The target is a GS catalytic domain-containing protein from Clostridia, possibly just one domain of it. Its site is a long, mostly helical surface with a loop at one end, where hydrophobic patches lie among charged side chains.

Target sequence: MLTAHKVFSRTELESRYEIILENYCKSVNIEALTMVDMARKEILPAVEAYAQDLSDTLIAKAAAVPGLSGRYEKNLIAKLSELADEIDSAITALETEAIRYKTITDVTEAAFMIRDVILQRMAELRVVCDEAETLTAEKYWPFPTYEKLLFGVR

Starting minibinder, 69 residues: GRRRAPYEFWRRGWGAYRQPKNKRLLDAMFAVKENPDDKDAIRELLAALADDNSPAAVEFKELLRELLQ

Computed backbone of the complex, before any changes:
């Protein structure tokens, strides 16, 4: 008695398993590169534009009021600059791994990298970008707030 | 306009929601690979795939359900 039914079913299962795994990993890597693109081209410039506006404001206020401390503007400019550096570093780290993923031919090895490395880099980039959103004036932020999305139809 | 698709991706597709789900799926996939006869691992993988209705996922879930019978 052969286990032909089990062998056929297990072979088909393994084939489908690899298709699902590979499709999922490729989708995650595309999402990682999309995050890199959005952070580099939209988020980072918004943070920098707001920091420039604060810097211009500080200069103008100091000229109008000699001896002005400017502590609020200075602290926020410094924090935005730190976040911009962190965002830039997180972009580079994620992009490096997303490019390396494409060189991995073994589906199981590639899937471990997605799970253990790429998802982590995506989370790290997201955390610093989310913090920057909380500190960046709404008019500079590249995406509508949740509130504007809900009420924009009115 | 054209910025709406990137907004939805950032706000809804990847952010706070999607990363935990992705790890759950990969962990479940690896658990079944390590122990293909473990019915609890198969049930967890089915649960992790519950919202995936792509043709490939539908076929895969049907095969997984056969293993539970």

All structures and outcomes described here were computed, and none was measured. Each step made substitutions in the best design so far, and they were carried forward only where stated.

## Step 1: Trp14 and Gln19

Introducing Trp14→Ser and Gln19→Leu into the binder left its predicted affinity about the same. In the loop after helix 1, serine gave up tryptophan's packing against target Met35 and Met122. In helix 2, leucine still touched target Leu119 but could not hydrogen-bond to its backbone. Neither original side chain appeared essential.

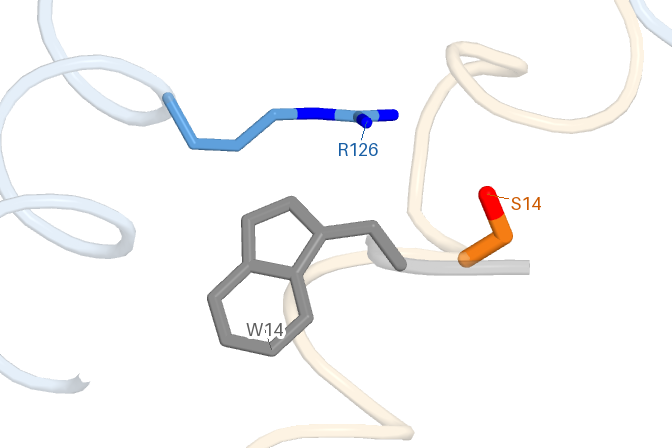
Trp14→Ser near target Arg126, with the old binder overlaid on the new pose, the old side chain gray, the new one orange and the target blue. These views use one predicted model apiece and draw its polar contacts as dashes; the text counts only contacts that most of the models share.

## Step 2: Asp37 and Glu66

For predicted binding, Asp37→Glu with Glu66→Gly was neutral. The longer acid at loop position 37 lost the salt bridge to target Arg10, suggesting that this bridge contributed little. Position 66, in helix 4, had no stable target contact before or after.

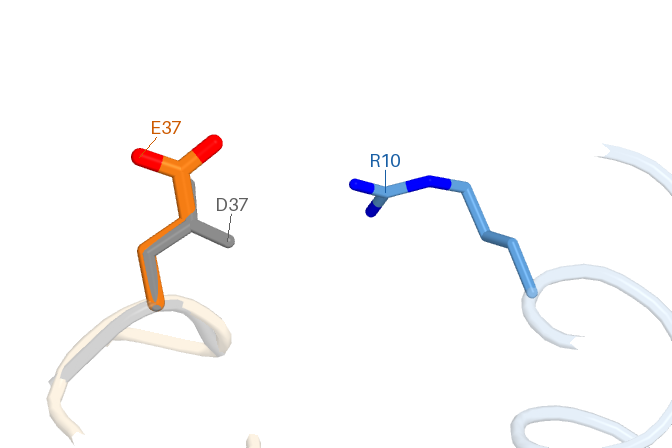
Asp37→Glu beside target Arg10.

## Step 3: Asn22 and Met29

Asn22→His with Met29→Ile, both in helix 2, made for a far worse predicted binder. Histidine kept much of asparagine's contact with target Tyr24 and Leu119, though not the backbone hydrogen bond. Methionine had lain across target Tyr17, Ile20 and Leu21, whereas the shorter, branched isoleucine reached only Leu21. That lost packing was a plausible cause, although neither substitution was tested alone.

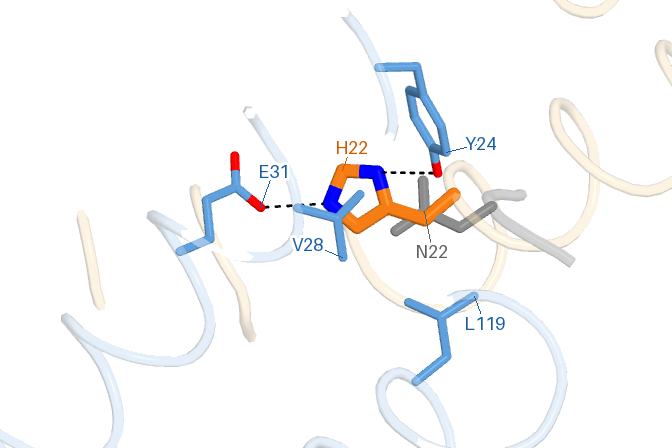
Asn22→His among target Tyr24, Val28, Glu31 and Leu119.

## Step 4: Pro6 and Trp14

Compared with the best design so far, Pro6→Val with Trp14→Arg was predicted to be about equivalent. Valine in helix 1 kept contact with target Met38 and added Thr34. Arginine left the target methionines without finding a lasting partner, again suggesting that the tryptophan was dispensable.

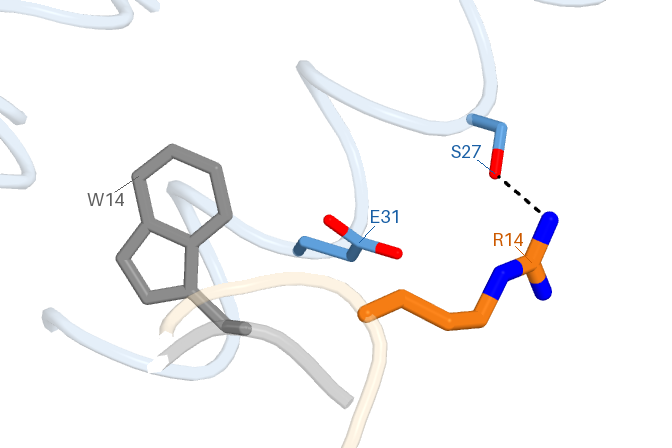
Trp14→Arg near target Ser27 and Glu31, with the old binder overlaid on the new pose.

## Step 5: Trp10 and Phe30

The variant carrying Trp10→Asp and Phe30→Tyr was predicted to be the weaker binder. The helix 1 tryptophan had nestled among target Met35, Met38, Ile43, Arg126, Cys129 and Phe143. Aspartate, small and charged, held none of this largely nonpolar pocket, which probably explained the decline. Tyrosine lost target Ala111 but hydrogen-bonded to the Phe112 backbone. The binder also shifted, complicating attribution.

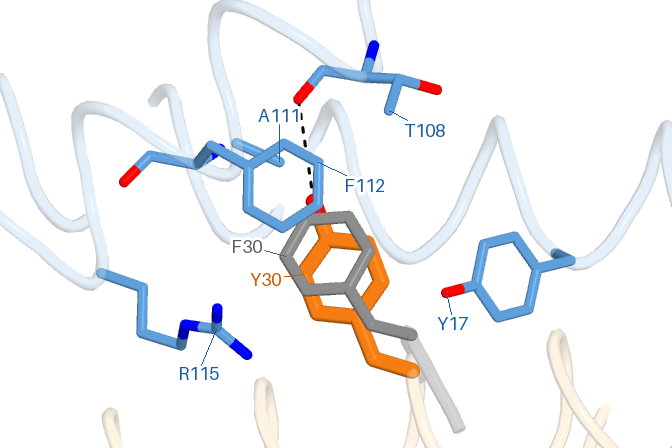
Phe30→Tyr near target Ala111, Phe112 and Arg115.

## Step 6: Asp37 and Leu67

Asp37→Leu with Leu67→Trp rendered the binder less potent in the prediction. Leucine could not form the salt bridge to target Arg10, while tryptophan extended helix 4's contact from target Leu13 to Lys6, Ser9 and Arg10. The binder moved, and its Arg18 and Gln19 lost polar contacts, so accommodating the larger ring may have cost interactions elsewhere.

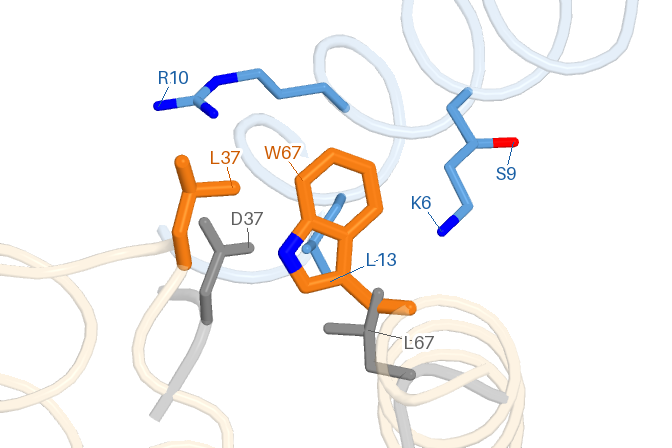
Leu67→Trp and Asp37→Leu with target Lys6, Ser9, Arg10 and Leu13.

## Step 7: Trp14 and Leu25

Introducing Trp14→Ala and Leu25→Phe raised the predicted affinity. Alanine stayed against target Met35, released Met122 and gained a backbone hydrogen bond to Arg126. In helix 2, phenylalanine kept leucine's contact with target Tyr24 and also reached Ile20. A less crowded loop, a broader hydrophobic surface or both could have helped. Both substitutions were carried forward.

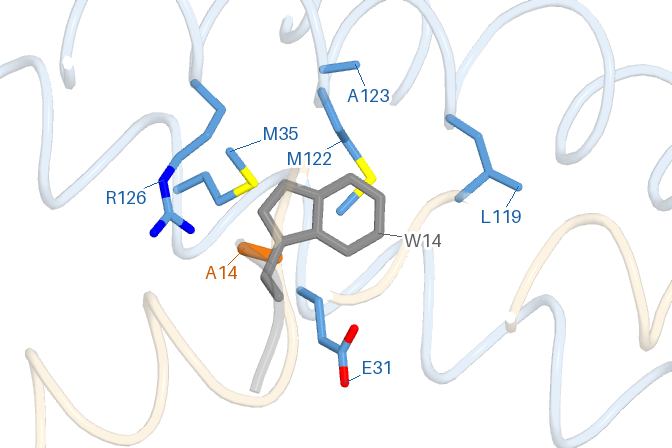
Trp14→Ala near target Met35, Met122 and Arg126.

## Step 8: Arg18 and Met29

For predicted binding, Arg18→Tyr with Met29→Arg was strongly detrimental. Tyrosine only grazed target Glu31, which had formed a salt bridge with the original arginine. At position 29, arginine still reached target Tyr17 and Leu21 but lost Ile20, and its charge probably suited this hydrophobic patch poorly.

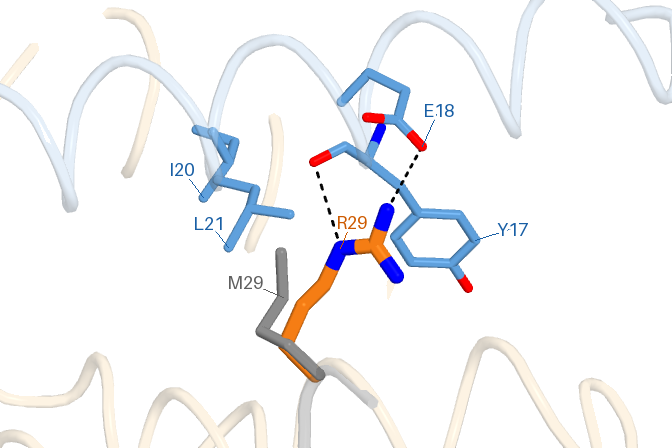
Met29→Arg against target Tyr17, Glu18, Ile20 and Leu21.

## Step 9: Arg2 and Tyr17

Arg2→Val with Tyr17→Glu made for an essentially unchanged binder in the prediction. Near the N-terminus, valine lost arginine's contact with the target loop from Pro142 to Pro144. Replacing the binder's own Tyr17 removed packing against target Arg126, and no stable salt bridge took its place. Both contacts seemed peripheral.

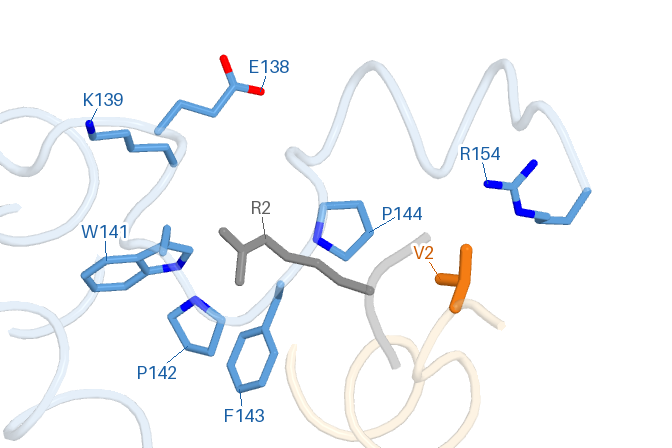
Arg2→Val beside the target loop containing Pro142, Phe143 and Pro144.

## Step 10: Phe9 and Met29

Against the best design so far, Phe9→Asn with Met29→Gln was predicted to be far weaker. The helix 1 phenylalanine had covered target Glu31, Thr34, Met35 and Met38, none of which asparagine retained. Glutamine, close to methionine in length but polar, kept target Tyr17 and Leu21 and lost Ile20. Either loss of nonpolar packing could have mattered.

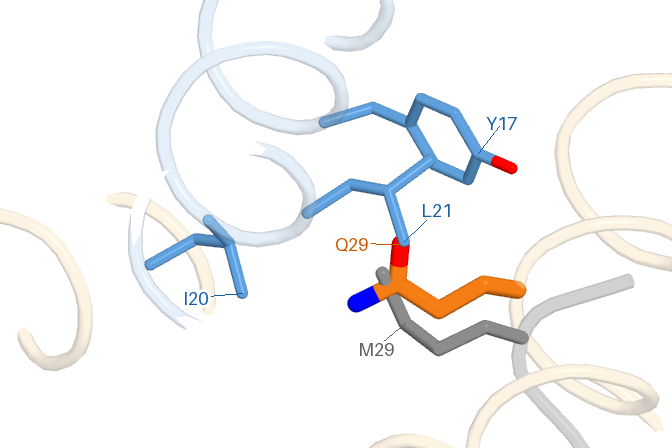
Met29→Gln against target Tyr17, Ile20 and Leu21.

## Step 11: Met29 and Glu66

The Met29→Trp and Glu66→Met variant was predicted to be much the weaker binder. It could not be placed reliably on the target, so its contacts offered no explanation. Since Glu66 had lacked a stable target partner, poor accommodation of the bulky ring at position 29 was the likelier cause.

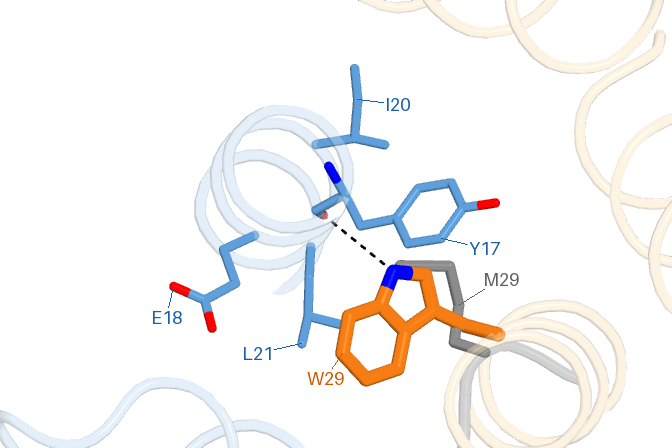
Met29→Trp in an uncertain placement near target Tyr17, Glu18, Ile20 and Leu21.

## Step 12: Arg3 and Arg18

Arg3→Gly with Arg18→Gly left the modelled binder neither more nor less potent. Their respective salt bridges to target Glu42 and Glu31 disappeared. Such pairs often add little when water can solvate the charges instead. Tolerance of losing Arg18 also pointed toward Met29→Arg as the main problem in step 8.

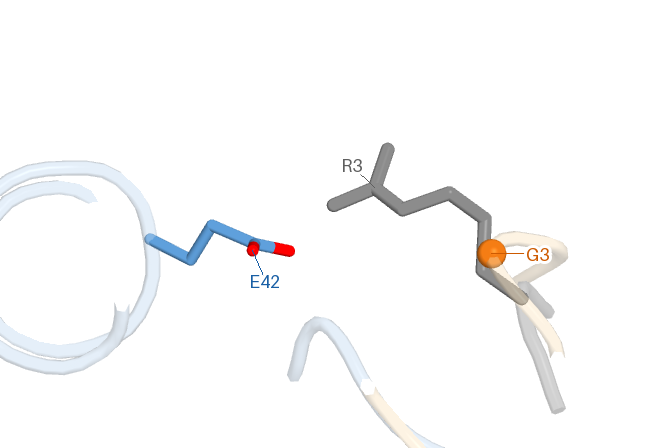
Arg3→Gly beside target Glu42.

## Step 13: Met29 and Glu66

Introducing Met29→Asn and Glu66→Leu sharply lowered the predicted affinity. The short, polar asparagine touched only target Tyr17, losing Ile20, Leu21 and the backbone hydrogen bond. Position 66 still made no lasting target contact, so the loss of methionine again looked responsible.

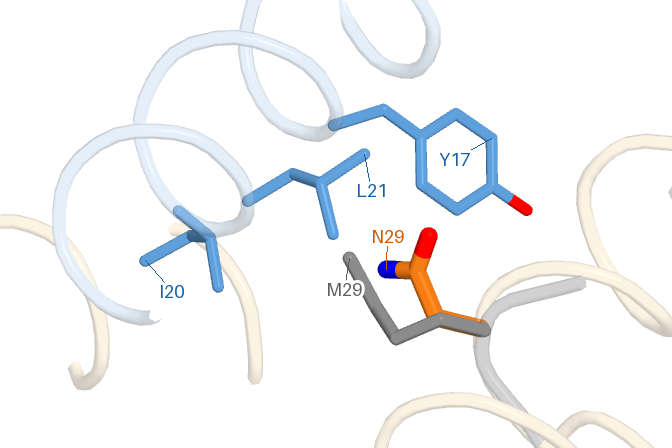
Met29→Asn near target Tyr17, Ile20 and Leu21.

## Step 14: Arg2 and Arg3

For computed binding, Arg2→Tyr with Arg3→His was neutral. Tyrosine retained only Pro144 of the target loop, and histidine did not keep the salt bridge to target Glu42. As in steps 9 and 12, the tip of helix 1 appeared permissive.

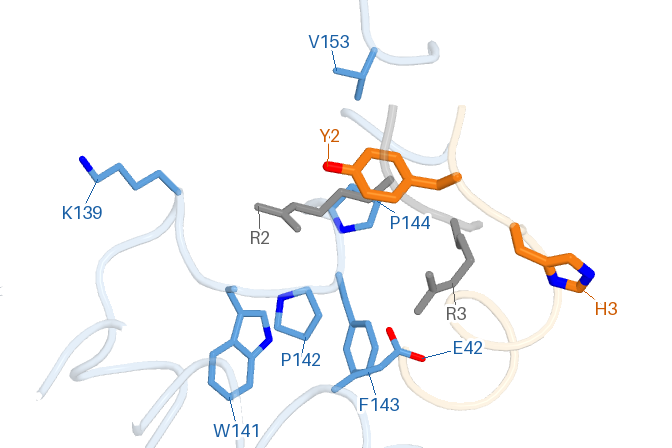
Arg2→Tyr and Arg3→His near target Glu42, Pro142, Phe143 and Pro144.

## Step 15: Phe9 and Phe60

Phe9→His with Phe60→Met made for a far worse predicted binder. Histidine, although aromatic, is more polar, and it lost the whole patch around target Met35 and Met38. In helix 4, methionine preserved contact with target Leu13, Tyr17 and Ile20 but not Arg16. The contacts implicated position 9 more, without ruling out position 60.

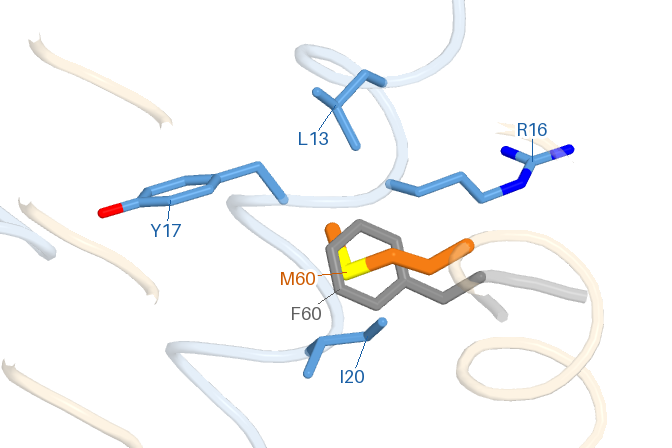
Phe60→Met among target Leu13, Arg16, Tyr17 and Ile20.

## Step 16: Pro6 and Asn22

Relative to the best design so far, Pro6→Arg with Asn22→Lys was predicted to be stronger. Arginine kept contact with target Met38 and added a salt bridge to Asp37. Lysine gave up the hydrogen bond to target Tyr24 but still lay against Tyr24 and Leu119 while pairing with Glu31. Each long side chain thus preserved packing and reached an acid, a plausible source of the gain.

Elsewhere, binder Tyr7 gained a hydrogen bond to target Glu42, and binder Phe25 lost contact with target Ile20. Both substitutions were carried forward, their separate contributions unknown.

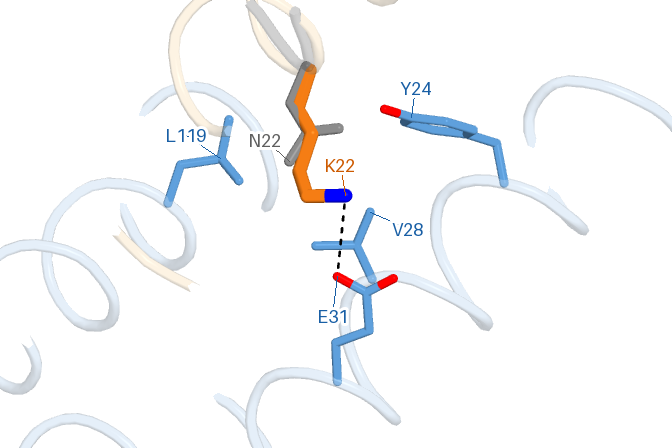
Asn22→Lys among target Tyr24, Val28, Glu31 and Leu119.

## Step 17: Arg11 and Gly15

The Arg11→Gln and Gly15→Ser variant was predicted to be neither stronger nor weaker. Glutamine in helix 1 lost the salt bridge to target Glu133 and part of the loop contact, but still hydrogen-bonded to the target's Pro144 backbone and touched Leu149. Serine, like glycine, only brushed the target. A new bridge from binder Arg6 to target Glu42 may have compensated.

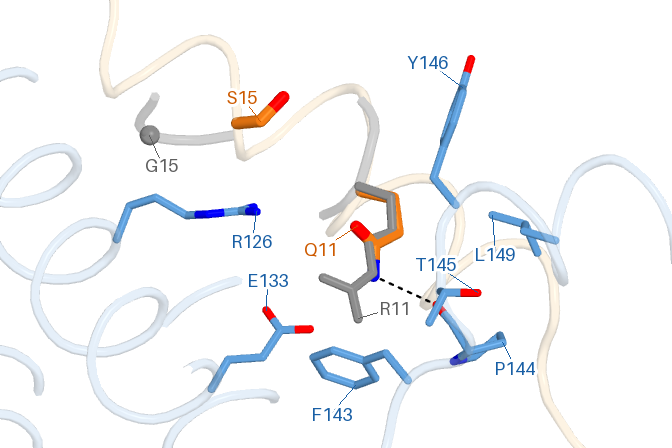
Arg11→Gln and Gly15→Ser near target Arg126, Glu133, Pro144 and Leu149.

## What the target wants from a binder

The best design overall came from step 16. It carried Pro6→Arg, Trp14→Ala, Asn22→Lys and Leu25→Phe, and was predicted to bind better than the start, with a confidently modelled interface.

Final sequence: GRRRARYEFWRRGAGAYRQPKKKRFLDAMFAVKENPDDKDAIRELLAALADDNSPAAVEFKELLRELLQ

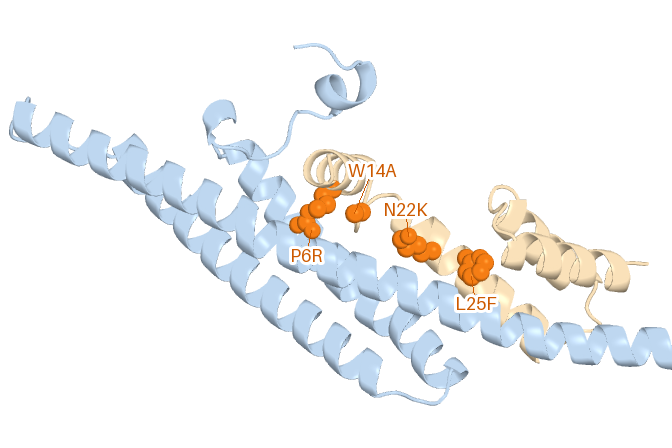
The final complex, with the target pale blue, the binder pale orange and the side chains that differ from the start as orange spheres.

The predictions favored hydrophobic anchors along the whole site. The best supported was binder Met29, whose flexible, nonpolar chain spanned target Tyr17, Ile20 and Leu21. Every variant with a branched, bulky, polar or charged replacement fared far worse, although each had a second substitution. The aromatic Phe9 and Trp10 of the binder appeared to anchor the region around target Met35 and Met38, while binder Phe30 and Phe60 covered patches near target Phe112 and Leu13, respectively.

Around these anchors, the predictions favored alanine at binder position 14 together with phenylalanine at 25, and long basic side chains at 6 and 22 that reached target Asp37 and Glu31. Salt bridges from binder positions 3, 11, 18 and 37 seemed expendable. The changes to avoid were replacing Met29, putting polar side chains at 9 or 10 and, less certainly, adding bulk at 67.